Designing a minibinder against a DUF2288 protein

A tryptophan on a β-strand, next to a proline and near a lysine, is the landmark of the binding site on this DUF2288 domain-containing protein from Pseudomonadota. The designed partner is a helical minibinder of 86 residues. All structures and binding changes described here are computational predictions, not observations.

Target sequence: MQEVKEKLNLETARIHWKELERFFAQGVVLNVSASLDLVEAACAVSVDDTQLVQKWLNERVLVKVTDQQALQWHEDNTELWSVVVRPWVLVQDRS

Starting binder: SNNELAKKAGGTYALIEEAQKPSEEEKKEIQEEVINRMKEKDSEAADKLKEIVKEGGEDRIEKLKELAKENKNVEFYIFAMIKELQ

Predicted complex (target, then binder):
Amino acid sequence: MQEVKEKLNLETARIHWKELERFFAQGVVLNVSASLDLVEAACAVSVDDTQLVQKWLNERVLVKVTDQQALQWHEDNTELWSVVVRPWVLVQDRS
Amino acid sequence: SNNELAKKAGGTYALIEEAQKPSEEEKKEIQEEVINRMKEKDSEAADKLKEIVKEGGEDRIEKLKELAKENKNVEFYIFAMIKELQ
């Protein structure tokens, strides 16, 4: 578990939203609330931890990016932290 | 496709796909927001999009794809509408 977190932490990158719009169109971009560690979210998804992922979905700290959020990020071309956990792209706005 | 992604992602994929489905009322509100934001950028293209959505029909998605090809400056909003209608 810690080794997976370390690997995913190294794979995080900053990227502008417009570079992610094609993934949003496919419905595979997940927004991670600032209250949840991006690497912890990525790790739980990577190891298919259904209990923890369900908990975060219920708390709305892990959600699919909404159209309203995508429209705002498009207007601003927001820079986001990102990590790929196939088939998902997890993103987080820390600004 | 979603089917290929579901086979690769396991049980959390299904949980995520089920978690955030808007109501029909929420879908309409989102569609109006897309049109309104698009109108701020290109009102003529937005009017064409609105007409295609209102008319409906089996070729609605293809018409929207053609509109996007003709209107690259606002294609994001058109693709957002396509996503909403599917």
């Amino acid at each position: 578990m810690q080794e997976v977190k370390e690997k995913l932490n190294l794979e995080t990158a900053r990227i502008h939203w417009k570079e992610l719009e094609r993934f949003f169109a496919q419905g595979v971009v997940l927004n991670v609330s600032a209250s949840l560690d991006l690497v912890e979210a990525a790790c739980a998804v990577s190891v298919d931890d259904t209990q923890l992922v369900q908990k975060w979905l219920n708390e709305r700290v892990l959600v699919k990016v909404t159209d309203q959020q995508a429209l705002q990020w498009h207007e601003d071309n927001t820079e986001l932290w990102s990590v790929v956990v196939r088939p998902w792209v997890l993103v987080q706005d820390r600004s | 496709s979603n089917n290929e992604l579901a086979k690769k992602a396991g049980g959390t994929y299904a949980l995520i796909e089920e978690a955030q489905k808007p109501s029909e009322e929420e879908k309409k509100e989102i569609q109006e927001e897309v049109i309104n934001r698009m109108k701020e950028k290109d009102s003529e293209a937005a009017d064409k999009l609105k007409e295609i959505v209102k008319e409906g029909g089996e070729d609605r998605i293809e018409k929207l794809k053609e509109l996007a090809k003709e209107n690259k400056n606002v294609e994001f909003y058109i693709f957002a509408m396509i996503k909403e209608l599917q």

The binder's second helix runs from the target's D48 along T50, V53 and L57 to K64 and the tryptophan, W88. Its sixth helix lies against the target's E21, F24, D67, L71 and H74. Each trial mutates the best binder so far, called the template, and is compared with it. The template changes only when a variant improves on it.

Trial 1. E17->R and F76->K are made together. In helix 2, E17 forms a salt bridge with the target's K64 and rests on W88; in helix 6, F76 contacts the target's E21, F24, A70, L71 and H74. The variant scores below the template, with no reliable pose. Arginine would face another positive charge and lysine a partly nonpolar patch, so either could be responsible.

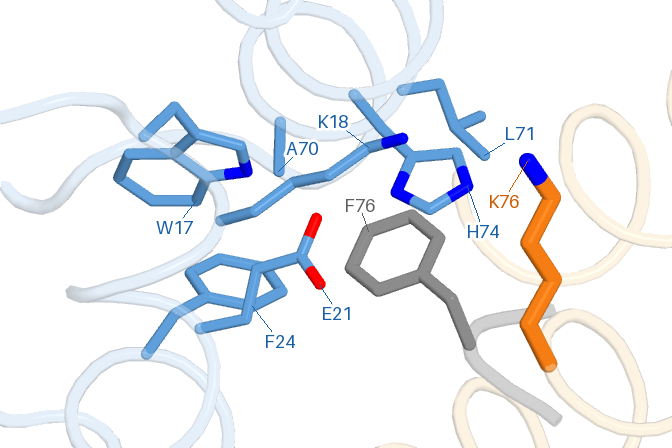
F76->K, overlaid on the earlier pose near target E21, F24, L71 and H74, with the old side chain gray, the new one orange and target residues blue. Dashes in these pictures mark polar contacts in a single prediction; the text follows the consensus of the predictions, so the two can differ.

Trial 2. Y13->F removes the hydroxyl from a helix 2 ring that lies against the target's P87 and W88. Predicted affinity falls. Phenylalanine keeps both neighbors, so the contacts do not explain the preference for tyrosine.

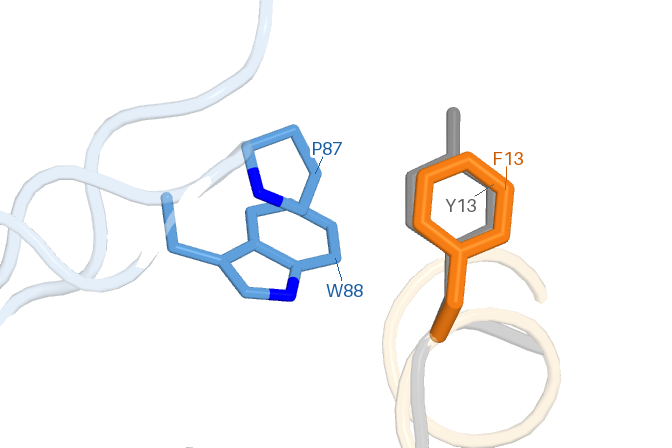
Y13->F beside target P87 and W88.

Trial 3. T12->V alters a helix 2 residue that touches the target's D48, T50 and V53 and hydrogen-bonds to D48 through both backbone and side chain. The variant scores level with the template and is not kept. Valine retains the backbone bond, loses the side-chain bond and reaches the target's V45. The added nonpolar contact may offset the lost polar one.

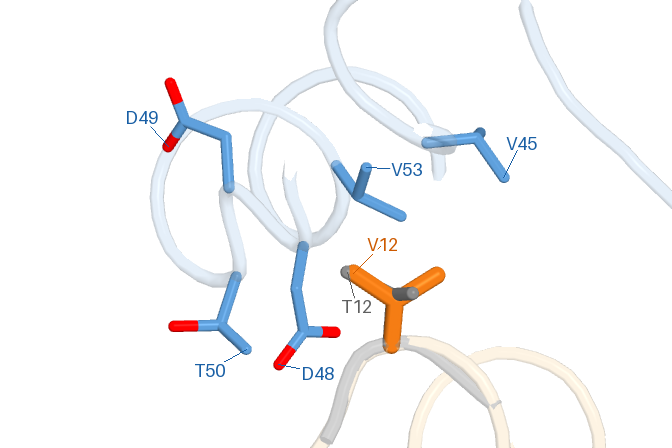
T12->V among target V45, D48, T50 and V53.

Trial 4. L15->Q places an amide in helix 2, where leucine sits against the target's T50 and Q54. The mutation is computed to be strongly unfavorable, and the complex cannot be modelled with confidence. Although both target residues are polar, their carbon atoms probably offer a surface that leucine covers better than glutamine.

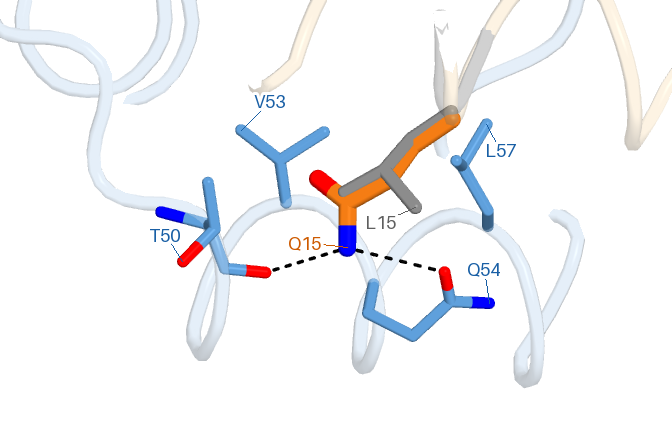
L15->Q near target T50, V53, Q54 and L57.

Trial 5. E17->D shortens the acidic side chain that pairs with the target's K64 and leans on W88. This variant scores below the template. Aspartate preserves the salt bridge and adds a hydrogen bond to K64, but no longer touches W88. The extra methylene of glutamate apparently lets one residue serve both the lysine and the tryptophan.

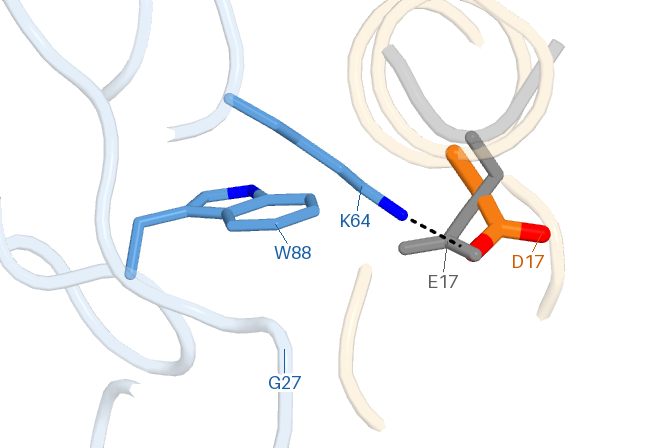
E17->D beside target K64 and W88.

Trial 6. L15->F puts an aromatic ring in place of the leucine that meets the target's T50 and Q54. Predicted affinity falls sharply, and no dependable pose emerges. Together with trial 4, this suggests that the position needs the shape of leucine as well as its nonpolar character.

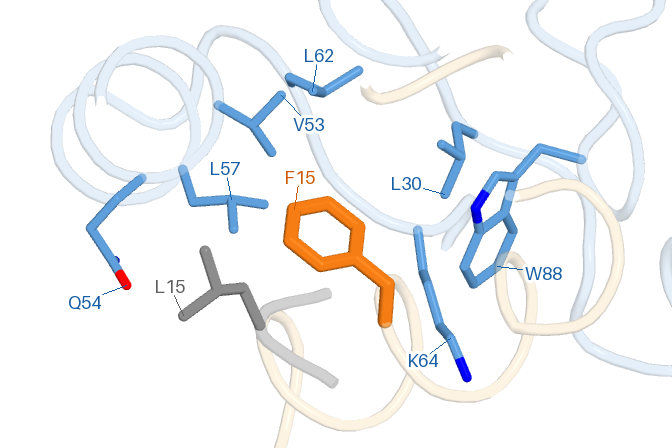
L15->F, overlaid on the earlier pose near target V53, Q54 and L57.

Trial 7. F76->I exchanges the ring that contacts the target's E21, F24, A70, L71 and H74 for a smaller, branched side chain. The mutation is computed to be strongly favorable, and the variant becomes the template. Isoleucine keeps all of these neighbors except A70. Elsewhere, the binder's F79 now meets the target's E21 and its Q20 lies against K64, while its E75 approaches the like-charged E21 and its I30 draws back from D67. A less bulky hydrophobic residue may let helix 6 settle more closely onto the target.

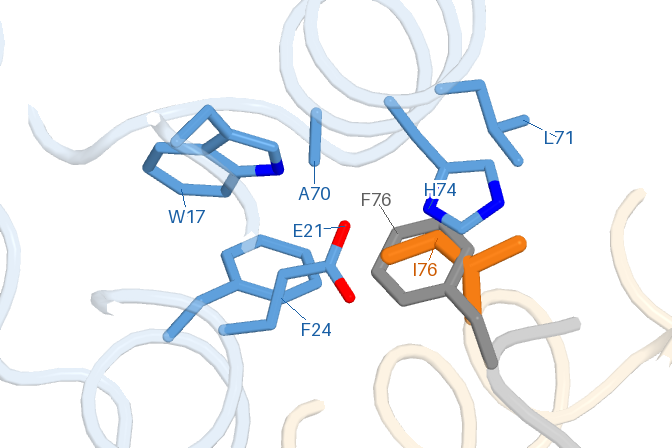
F76->I among target E21, F24, A70, L71 and H74.

Trial 8. Y13->R and E17->R introduce two positive charges into helix 2. Both original residues touch the target's W88, with Y13 also on P87 and E17 paired with K64. The variant scores far below the template and has no trustworthy pose. Loss of the aromatic contact and reversal of the charge facing K64 are both plausible causes, but the trial cannot separate them.

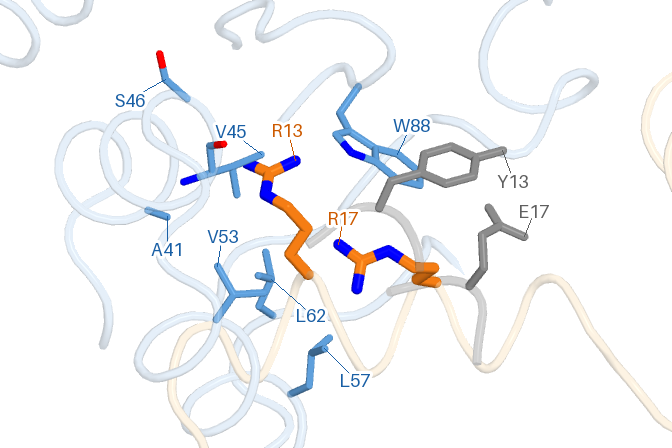
Y13->R and E17->R, overlaid on the earlier pose near target V45, V53, L57 and W88.

Trial 9. G11->S is combined with E84->R. G11, in the loop before helix 2, only grazes the target's D48 and T50, while E84 in helix 6 sits near the like-charged D67. Predicted affinity drops steeply, leaving the pose uncertain. Arginine might be expected to suit D67, yet any such benefit is not evident. Serine may crowd the loop, or arginine may disturb helix 6.

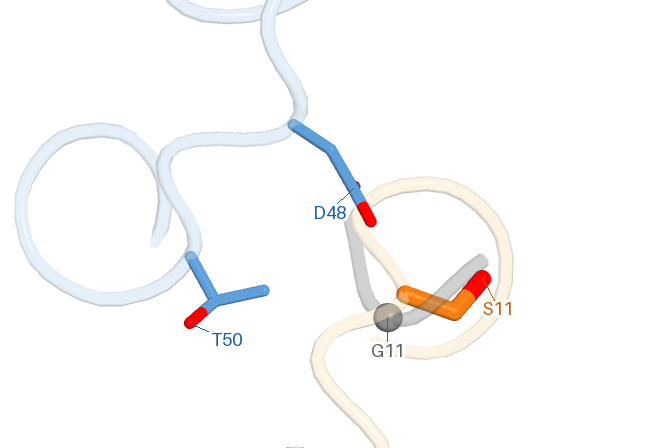
G11->S beside target D48 and T50.

Trial 10. Q20->E and Q86->E turn two amides into acids. Q20 in helix 2 contacts the target's V63 and K64 and hydrogen-bonds to the K64 backbone; the terminal Q86 bonds to the backbone of the target's A25. The pair is computed to be highly unfavorable, with no reliable pose. A charged glutamate side chain cannot donate a hydrogen bond to a backbone carbonyl, which could matter at either position.

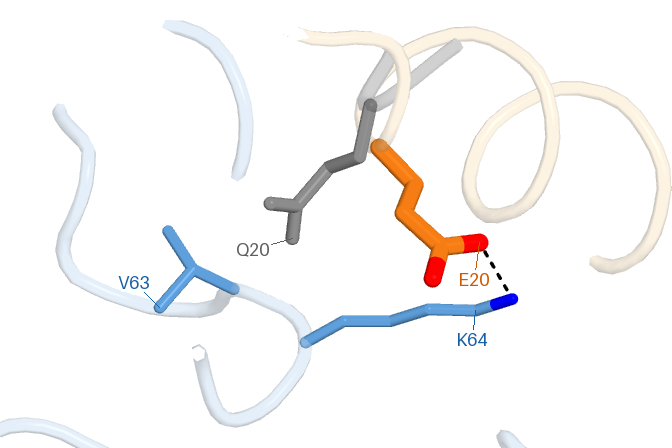
Q20->E beside target V63 and K64.

Trial 11. Q20->N shortens the amide that contacts the target's V63 and K64, and N73->Y alters a loop residue with no persistent target contact. Predicted affinity rises, and both mutations enter the template. N20 only brushes the target's L57 and V63, Y73 also lacks a lasting contact, and the binder's E84 now rests against D67. These contacts do not account for the gain, and neither mutation can be credited alone.

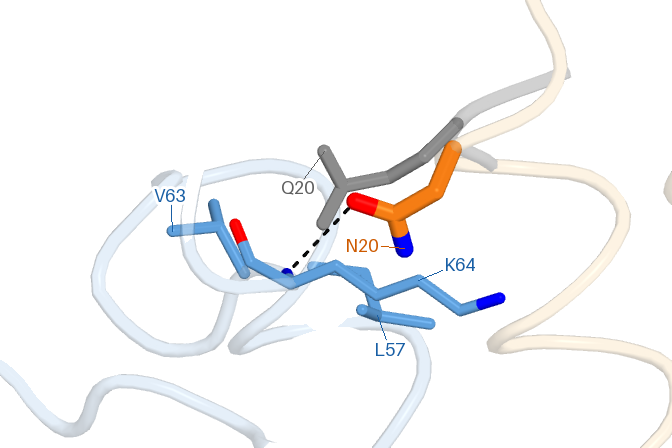
Q20->N near target L57, V63 and K64.

Trial 12. I30->E accompanies I82->M. I30 in helix 3 makes slight contact with the target's D67, and I82 in helix 6 lies on its A25. The variant scores well below the template and cannot be placed confidently. Glutamate could repel D67, while the more flexible methionine could fit A25 less well.

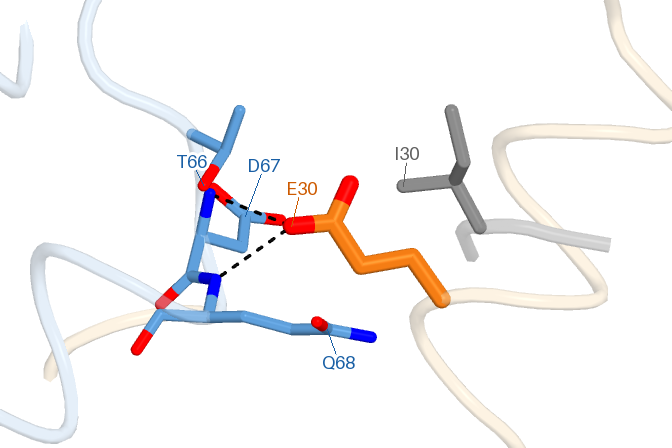
I30->E near target T66, D67 and Q68.

Trial 13. G11->M adds a long side chain to the loop glycine, whose backbone hydrogen-bonds to the target's D48 in this template. Predicted affinity falls a long way. The binder adopts a different pose, with M11 against the target's E11. As the serine-containing variant of trial 9 also hints, the original arrangement may need the small size or backbone freedom of glycine.

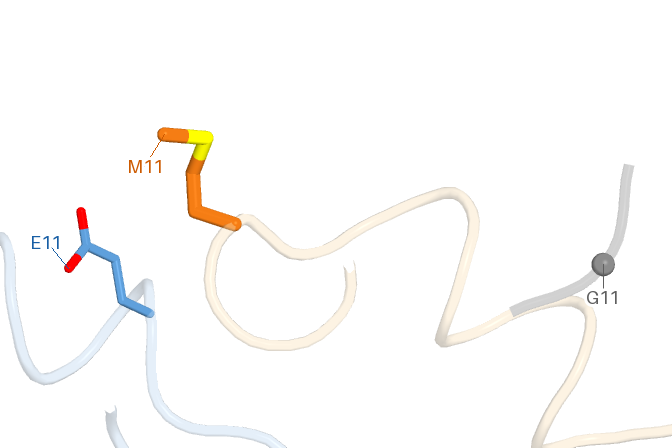
G11->M beside target E11, with the old binder overlaid on the new pose.

Trial 14. T12->V is made again, now in a template carrying I76, N20 and Y73. Threonine still bonds to the target's D48 and touches T50 and V53. This time the mutation is computed to be unfavorable. Valine again gains V45 and gives up the side-chain hydrogen bond, but the binder's I16 also loses contact with the target's V53. An exchange that was neutral in trial 3 may cost more when neighboring packing shifts.

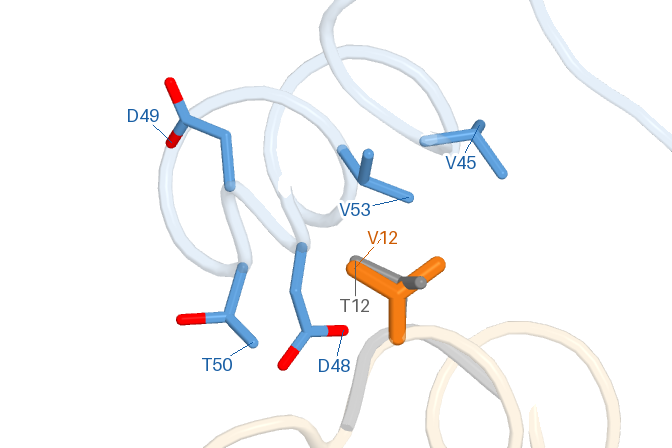
T12->V among target V45, D48, T50 and V53.

Trial 15. E17->T is paired with N20->Q, which restores the starting residue. E17 contacts the target's K64 and W88, whereas N20 lightly touches L57 and V63. The variant scores far below the template, without a credible pose. Since earlier templates bound in the model with Q20, loss of the salt bridge is the likelier cause, although it is not isolated here.

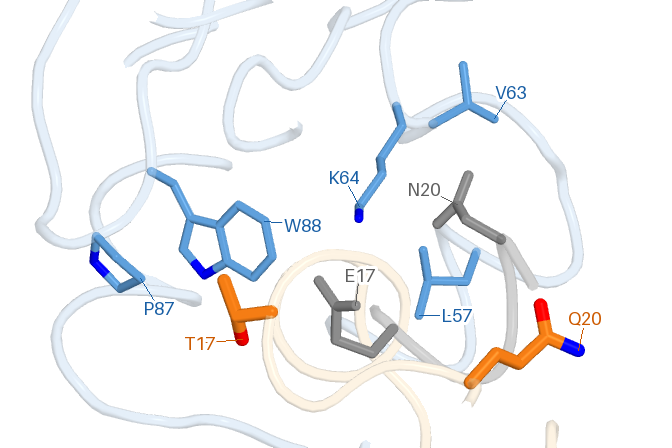
E17->T and N20->Q, overlaid on the earlier pose near target L57, V63, K64 and W88.

Trial 16. I30->R brings a positive charge to the helix 3 position that skims the target's D67. The variant scores above the template and replaces it. Arginine also makes only glancing contact with D67, and no salt bridge appears. Longer-range attraction is a possible explanation, consistent with the poor result for the glutamate-containing variant of trial 12.

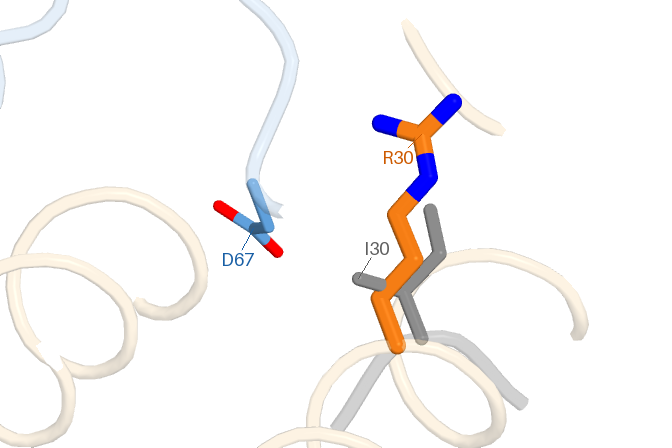
I30->R near target D67.

Trial 17. A19->Y enlarges a helix 2 residue that sits on the target's L57, and E84->K reverses a charge lying against its D67. Together they are computed to be strongly unfavorable, and the pose is unresolved. Tyrosine may be too large for the space beside L57. However, trial 9 also put a basic residue at position 84, so that change may contribute.

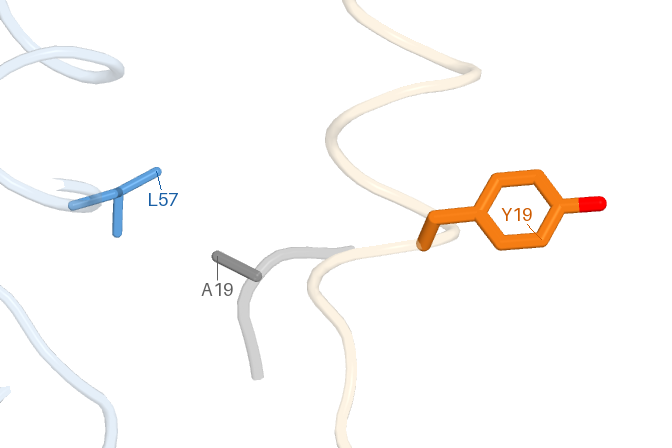
A19->Y, overlaid on the earlier pose beside target L57.

Trial 18. K83->R changes a helix 6 residue that contacts the target's F24, A25 and G27, forms a salt bridge with D67 and shares a backbone hydrogen bond with A25. Predicted affinity falls. Arginine keeps the packing and salt bridge and bonds to the backbone of the target's V65, but the A25 bond disappears, as does contact between the binder's A80 and D67. The larger headgroup may nudge the helix out of position.

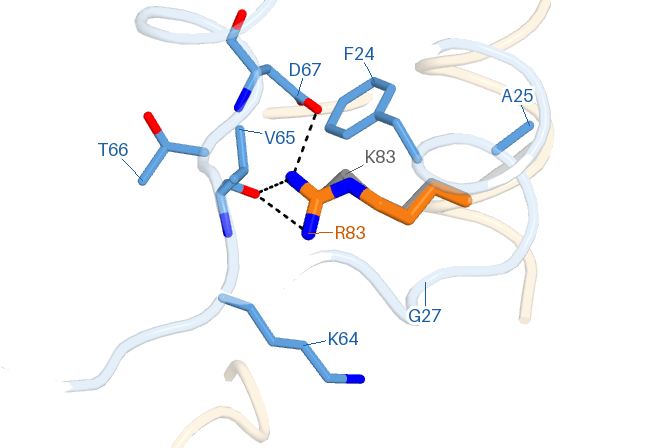
K83->R among target F24, A25, G27, V65 and D67.

Trial 19. E17->L substitutes a hydrophobic side chain for the glutamate that meets the target's K64 and W88. The variant scores far below the template, and no convincing pose is found. Leucine could in principle lie against tryptophan but cannot pair with lysine. Taken with the other variants at this position, the result suggests that both charge and reach matter.

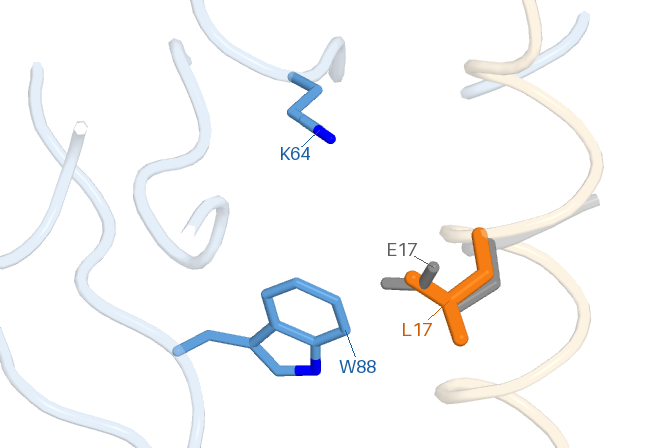
E17->L beside target K64 and W88.

The best design is the template from trial 16, carrying Q20->N, I30->R, N73->Y and F76->I. It scores far above the starting binder and has a confidently predicted interface, in which N20 now contacts the target's K64 and hydrogen-bonds to its backbone.

Final binder: SNNELAKKAGGTYALIEEANKPSEEEKKERQEEVINRMKEKDSEAADKLKEIVKEGGEDRIEKLKELAKENKYVEIYIFAMIKELQ

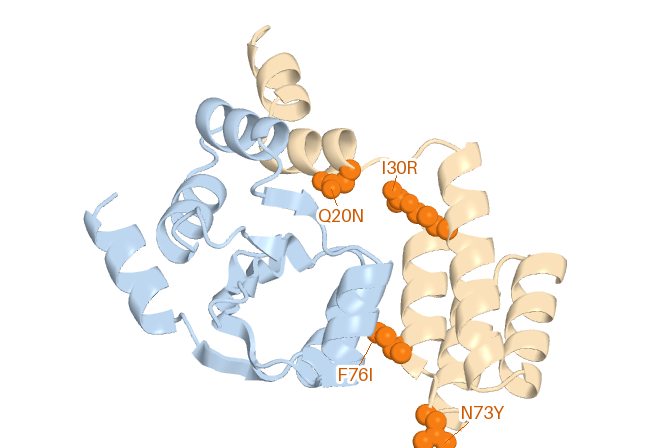
The final complex, with the target pale blue, the binder pale orange and side chains that differ from the start shown as orange spheres.

The predictions favor a binder that grips this target with two helices. Along helix 2, they prefer threonine at position 12 to bond with the target's D48, tyrosine at 13 against P87 and W88, and leucine at 15 against T50 and Q54. Glutamate at 17 serves both K64 and W88, and every variant that replaces it scores lower. The binder's I16, never mutated, covers the target's L30, V53, L57 and W88.

Along helix 6, the predictions favor isoleucine over phenylalanine at position 76, facing the target's F24 and L71, and lysine over arginine at 83, paired with D67. Arginine at binder position 30 is also favored near D67, while N20 and Y73 are supported only as a pair.

The changes to avoid, by these predictions, are a long side chain in place of the binder's G11, an amide or aromatic ring at 15, and shortening or neutralizing the acid at 17. Bulk at 19, acids at 20, 30 or 86, and basic residues at 13, 17, 76 or 84 warrant caution, though each is tested only alongside another mutation.